The surface this nanobody covers is a patch of strands and adjoining loops on a thioesterase superfamily protein from Cyanobacteriota. All structures here are modeled and all effects on binding are predicted, with nothing measured.

Target sequence: MSAIVYSEDREVQPQHCDVQNHLNNVVYVQWIQEIAIAAYRSKGYTREFDEKNQIIWFVRRHEVDYLAPAFVGDMIRLTTWVERGTLSTFFRQVEFMRVSDQKMMCRSLTEWCYFDANRNRPTKIPNEIKDVFLPDD

Starting nanobody: QVQLVETGGGLVQAGGSLRLSCATSGFTSRIPTMGWYRQAPGKERELVASIFFDGITNYADSVKGRFTISRDNAKNTISLEMNSLKPDDTAVYYCNIQLLGSGGKQNWGQGTQVTVSS

Here is the predicted structure of the unmutated complex.
């Protein structure tokens, strides 16, 4: 499990906040997608690699629980991993923890579908990719 | 089941040092975020120091430069080295673990008393 976990710290800035001065719910979703892509690329799956191999990932669904408001200046640790998978889909978790008090601000589950653009449908995730990201027993 | 046992508390003079230790078990193959909290009489429990799975640490402003958190993954222990202790550091100190994927569930030890006399 530990080799497949990816984290980044991000500080909440004024441009990230809504009119109530809380970290905007839409920005949480933006960061969910960004950290998922960063985690994927951290294992060598670059944009160039994906283009060469005609690899496309499509988000089918986000489930997002907004648990507590975050404010300008808060440092948030984003942590992500693939919890499980099916033939064509990774189920990726993201957790948002405020560093100063370890409070959980948000958690999410995102369905990432492996897609064959030529067939316009989901296709089998290659075993080598599954071996990198899915947890061992 | 997660188990946490703190040791190392006691009475110490201001300016002195103590080292707290927390033996942890019951979460093999799970990834923890670990921390030390404290609670003084009449006050809310507060985070003092934390250490993440990748070794990055965080400290409350009131203890920066005086306290050091460390972890030994092979022995499943976490420690808090407390130097330059002040009477305001008097509290019950608690070891804490949050496991990745638990949705923020906190696991607590029973606590160890630290008393700093002037």
């Amino acid at each position: 499990m530990s080799a497949i976990v990816y984290s980044e710290d991000r500080e909440v800035q004024p441009q990230h906040c809504d009119v109530q001065n809380h970290l905007n719910n839409v920005v949480y979703v933006q960061w969910i997608q960004e950290i998922a892509i960063a985690a994927y690329r951290s294992k060598g799956y670059t944009r160039e690699f994906d283009e060469k191999n005609q690899i496309i990932w499509f988000v089918r669904r986000h489930e997002v629980d907004y648990l507590a408001p975050a404010f300008v200046g808060d440092m948030i640790r984003l942590t992500t991993w693939v919890e499980r998978g099916t033939l064509s889909t990774f189920f990726r978790q993201v957790e948002f923890m405020r560093v100063s008090d370890q409070k959980m601000m948000c958690r999410s589950l995102t369905e990432w579908c492996y897609f064959d653009a030529n067939r316009n449908r989901p296709t089998k995730i290659p075993n080598e990719i599954k071996d990198v990201f899915l947890p061992d027993d | 089941q997660v188990q946490l046992v703190e040791t190392g508390g006691g009475l110490v003079q201001a300016g002195g040092s103590l080292r707290l230790s927390c033996a942890t078990s019951g979460f093999t193959s799970r990834i923890p975020t670990m921390g030390w909290y404290r609670q003084a009489p009449g006050k809310e429990r507060e985070l003092v120091a934390s250490i993440f799975f990748d070794g990055i640490t965080n400290y409350a402003d009131s203890v920066k430069g005086r306290f050091t958190i460390s972890r030994d993954n092979a022995k499943n222990t976490i420690s808090l080295e407390m130097n330059s202790l002040k009477p305001d550091d008097t509290a019950v100190y608690y070891c804490n673990i949050q496991l990745l994927g638990s949705g923020g569930k906190q696991n607590w030890g029973q606590g160890t008393q630290v008393t700093v006399s002037s």

Numbering runs sequentially along each chain rather than following an antibody scheme. Target residues are labelled as such, and all others belong to the nanobody. Each variant is built from and compared with the current lead, initially the starting design.

Q: What follows from L to R at position 100, in CDR3?

A: The variant underperforms in silico. L100 packs against target V5, T79 and W81, and arginine loses T79. Elsewhere I31 and F53 lose contacts, although F53 reaches target T79 and R30 gains a salt bridge to target E83. A charged side chain probably suits this largely nonpolar spot less well.

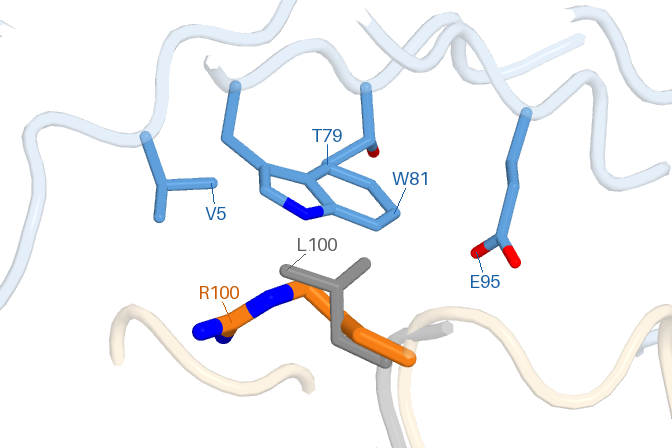
L to R at position 100 beside target V5, T79, W81 and E95, with the old side chain gray, the new one orange and the target blue. Only one of the repeated predictions is pictured each time, with dashes for its possible hydrogen bonds; a bond that most other predictions lack is treated as absent in the text.

Q: What about I to V at position 56, in CDR2?

A: Predicted binding is stronger, and this becomes the current lead. Either side chain only grazes target R77, so the contacts do not explain the gain.

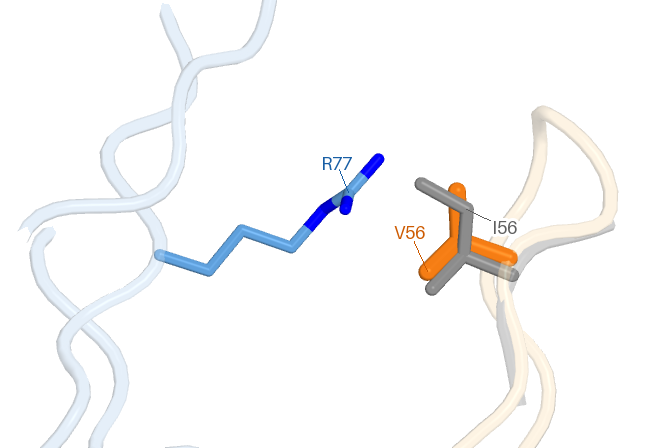
I to V at position 56, near target R77.

Q: How does S to Y at position 50 fare with G to E at position 101?

A: The pair comes out far behind in the prediction, with no reliable pose. In the lead, S50 in CDR2 rests against target Q102, and the G101 backbone in CDR3 hydrogen-bonds to target E95. Tyrosine may crowd the first site, or glutamate may repel the acid at the second.

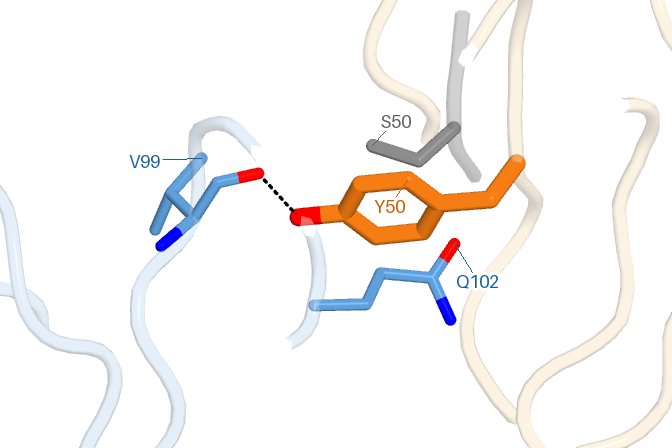
S to Y at position 50, with target V99 and Q102.

Q: What does F to L at position 53, in CDR2, do?

A: It is expected to reduce affinity. The ring covers target V5 and S7, while leucine reaches only V5. I31 also loses target V5, and L100 loses target T79. A broad ring seems to fit this strand surface better.

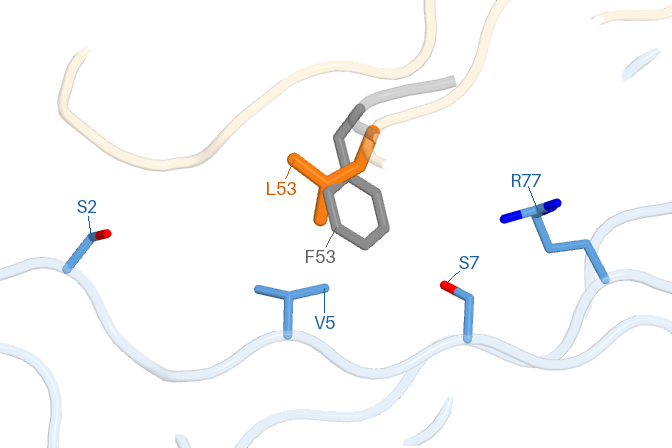
F to L at position 53, with target S2, V5, S7 and R77.

Q: What happens with P to L at position 32, M to S at position 34 and F to Y at position 53?

A: This variant outperforms in silico and takes over as the current lead. In CDR1, P32 made no lasting contact, but L32 packs on target T79 and M97. Position 34 still only brushes target Q102. Y53 keeps the ring's packing and adds hydrogen bonds to target S7 and the target V5 backbone.

Elsewhere T33 engages target Q102 and the G103 backbone bonds to target E95, while I31 loses its packing and F52 leaves target V99. The gain cannot be assigned to any one mutation.

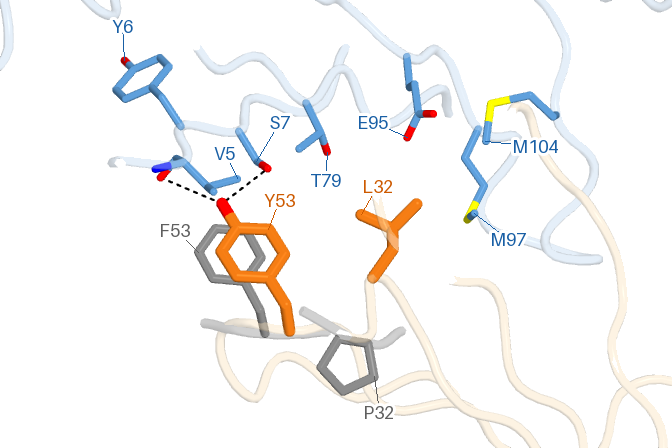
F to Y at position 53 and P to L at position 32, with target V5, S7, T79 and M97.

Q: And S to M at position 34, Y to F at position 53 and V to T at position 56?

A: The result is inferior by the score. Position 34 remains peripheral, and F53 keeps the packing but not the hydrogen bonds. V56, which in this lead packs on target R77, gives way to a threonine that hardly reaches it. L32 also loses target M97. Any of these losses could contribute.

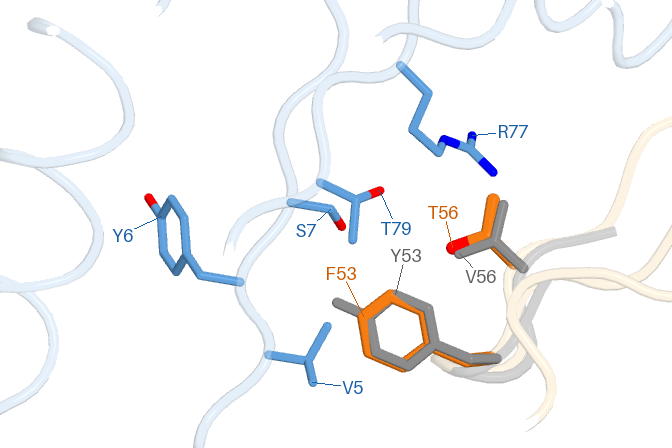
Y to F at position 53 and V to T at position 56, with target V5, S7 and R77.

Q: What comes of S to E at position 50, V to Q at position 56 and G to A at position 104?

A: Predicted binding is much weaker, and the pose is uncertain. In the lead, S50 meets target Q102, V56 meets target R77, and G104 in CDR3 skims target M104. Each replacement is larger, so crowding is plausible, but its source is unresolved.

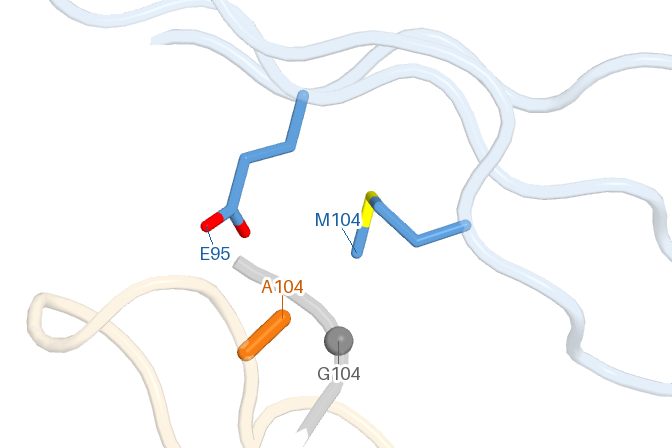
G to A at position 104, laid onto the lead's pose near target E95 and M104.

Q: How about L to Y at position 32 with Y to S at position 53?

A: The variant underperforms badly in silico. Y32 retains the packing on target T79 and M97 and adds a hydrogen bond to T79, but S53 gives up the ring's hold on target V5 and S7. Y37 loses its bond to the target D101 backbone, and G101 and G103 lose theirs to target E95. Removing the ring is a likely cause, though Y32 may share responsibility.

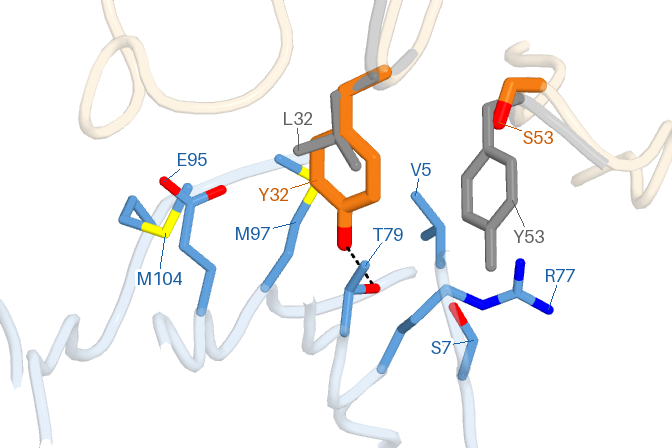
L to Y at position 32 and Y to S at position 53, with target V5, S7, T79 and M97.

Q: Where does L to V at position 100 land?

A: It comes out behind in the prediction. Leucine spans target V5 and W81, whereas the shorter valine touches only W81. The G101 and G103 bonds to target E95 disappear, as does L32's contact with target M97. Together with the arginine result, this suggests that both reach and nonpolar character matter.

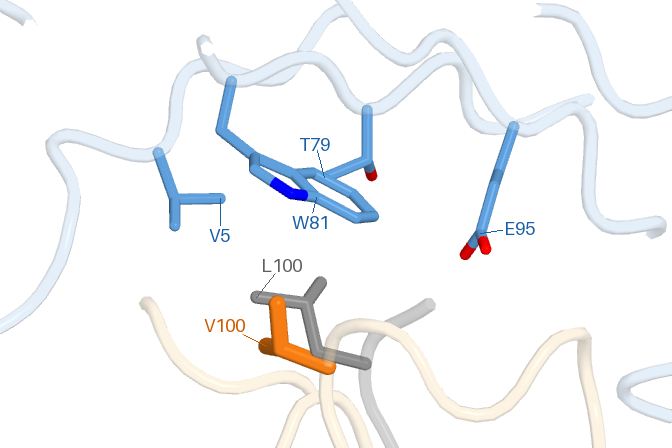
L to V at position 100, with target V5, T79, W81 and E95.

Q: What results from R to Y at position 30 and F to L at position 52?

A: These are expected to reduce affinity sharply, and no dependable pose emerges. In the lead, R30 in CDR1 hydrogen-bonds to target S2 and the target A3 backbone, while F52 in CDR2 packs on target R77. Aromatic rings pair well with arginine, so losing this one may matter, but the mutations are not separated.

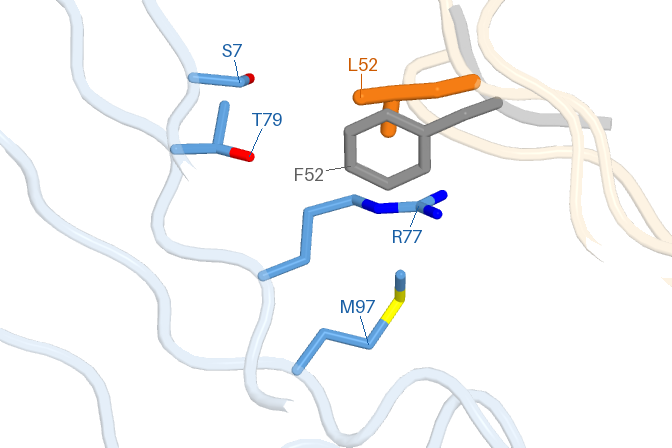
F to L at position 52, with target S7, R77, T79 and M97.

Q: What about Y to F at position 53 with Q to T at position 98?

A: Predicted binding is weaker. F53 packs on target V5 and S7 without tyrosine's hydrogen bonds. In CDR3, T98 trades glutamine's bond to the target Q102 backbone for packing on target M97. Either polar loss could be responsible.

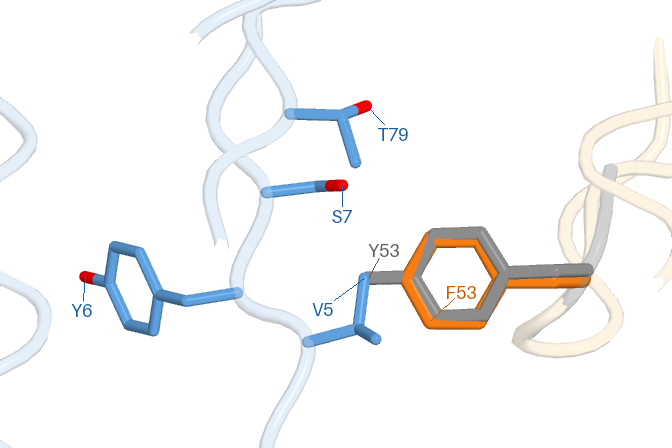
Y to F at position 53, with target V5, Y6, S7 and T79.

Q: What does F to Y at position 52 do?

A: It scores about level with the current lead, which stays. The ring still packs on target R77 and gains a hydrogen bond to target T79. However, L32 loses target M97 and Y37 loses a bond to target Q102, perhaps cancelling the benefit.

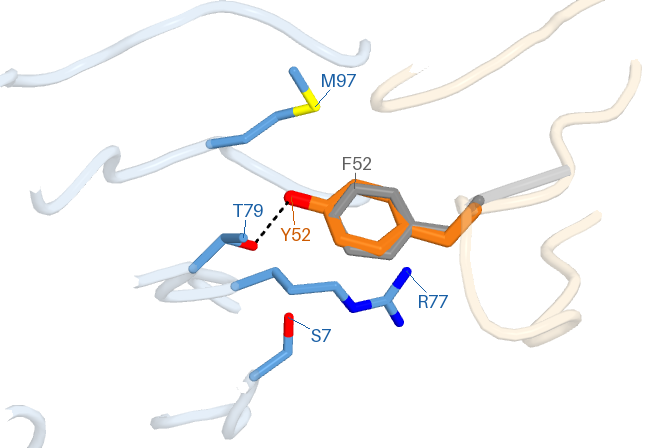
F to Y at position 52, with target S7, R77, T79 and M97.

Q: How do F to L at position 52, N to G at position 58 and G to D at position 104 fare?

A: The variant is far inferior by the score and has no trustworthy pose. It removes the ring lying on target R77 and the CDR2 side chain packed on target V99, and adds charge beside target M104. L52 has again accompanied a large drop, though never alone.

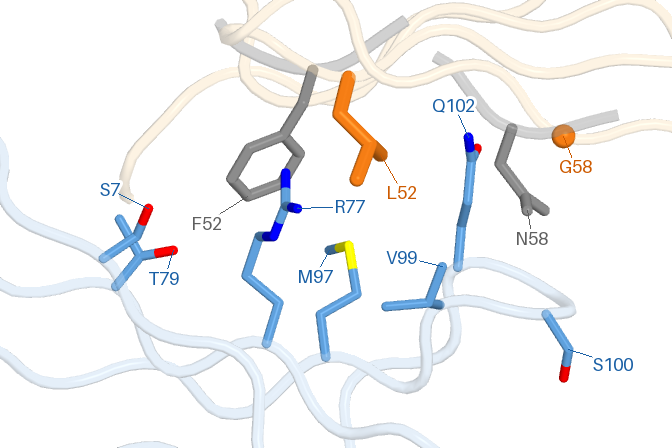
F to L at position 52 and N to G at position 58, with target R77, M97, V99 and Q102.

Q: And S to D at position 50, Y to F at position 53 and G to S at position 101?

A: They come out far behind in the prediction, without a convincing pose. In the lead, these positions meet target Q102, target V5 and S7, and target E95, respectively. Other F53 designs keep a pose, which points toward the charge at position 50 or the loss of glycine's flexibility.

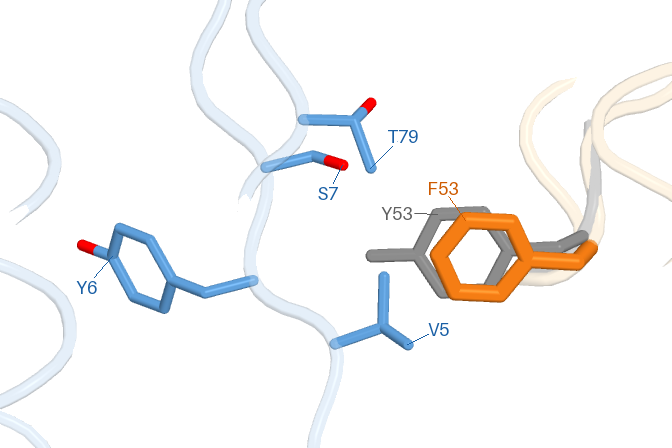
Y to F at position 53, laid onto the lead's pose with target V5, Y6, S7 and T79.

Q: What follows from R to Q at position 30 and L to F at position 99?

A: The pair is expected to enhance affinity and becomes the current lead. Q30 keeps the hydrogen bond to the target A3 backbone, drops the one to target S2, and packs on both residues. Position 99, in CDR3, makes no persistent target contact before or after, but the S102 backbone now bonds to target E95. F99 might reshape the loop, though neither mutation is tested alone.

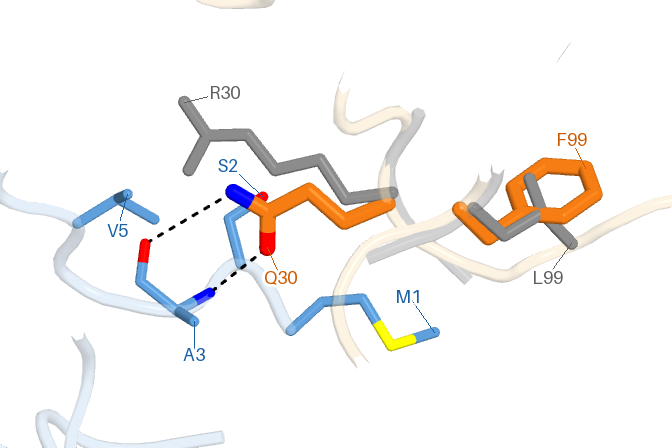
R to Q at position 30 and L to F at position 99, with target M1, S2, A3 and V5.

This last lead is the best overall, with a confidently modeled interface and much stronger predicted binding than the start. It carries Q30, L32, S34, Y53, V56 and F99.

Final nanobody: QVQLVETGGGLVQAGGSLRLSCATSGFTSQILTSGWYRQAPGKERELVASIFYDGVTNYADSVKGRFTISRDNAKNTISLEMNSLKPDDTAVYYCNIQFLGSGGKQNWGQGTQVTVSS

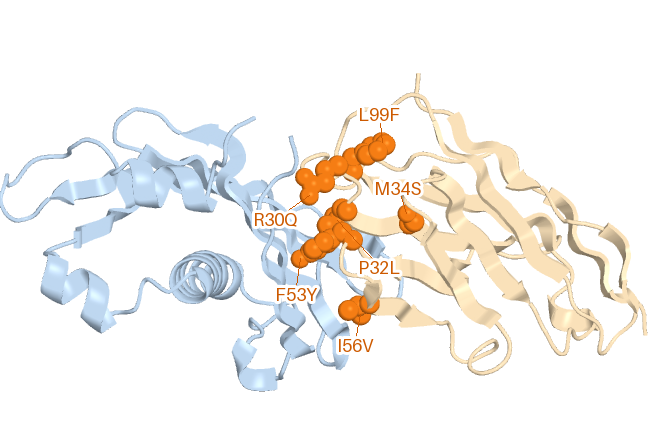
The final complex, with the target pale blue, the nanobody pale orange and side chains that differ from the start as orange spheres.

For this target, the predictions favor an aromatic ring at position 53 over target V5 and S7, probably tyrosine for its hydrogen bonds, and leucine at position 100 across target V5 and W81. Phenylalanine and tyrosine do similarly at position 52, against target R77, and valine is preferred to isoleucine at position 56.

The best design also sets Q30 against target S2 and A3, L32 on target T79 and N58 on target V99. It surrounds target Q102 with T33, L47, S50 and Q98, and offers the backbone of positions 101 to 103 to target E95.

The predictions argue against a smaller side chain at position 53, or a shorter or charged one at position 100. They also caution against bulk or charge at position 50, leucine at position 52 and replacing G101 or G104, although those mutations appear only in combinations.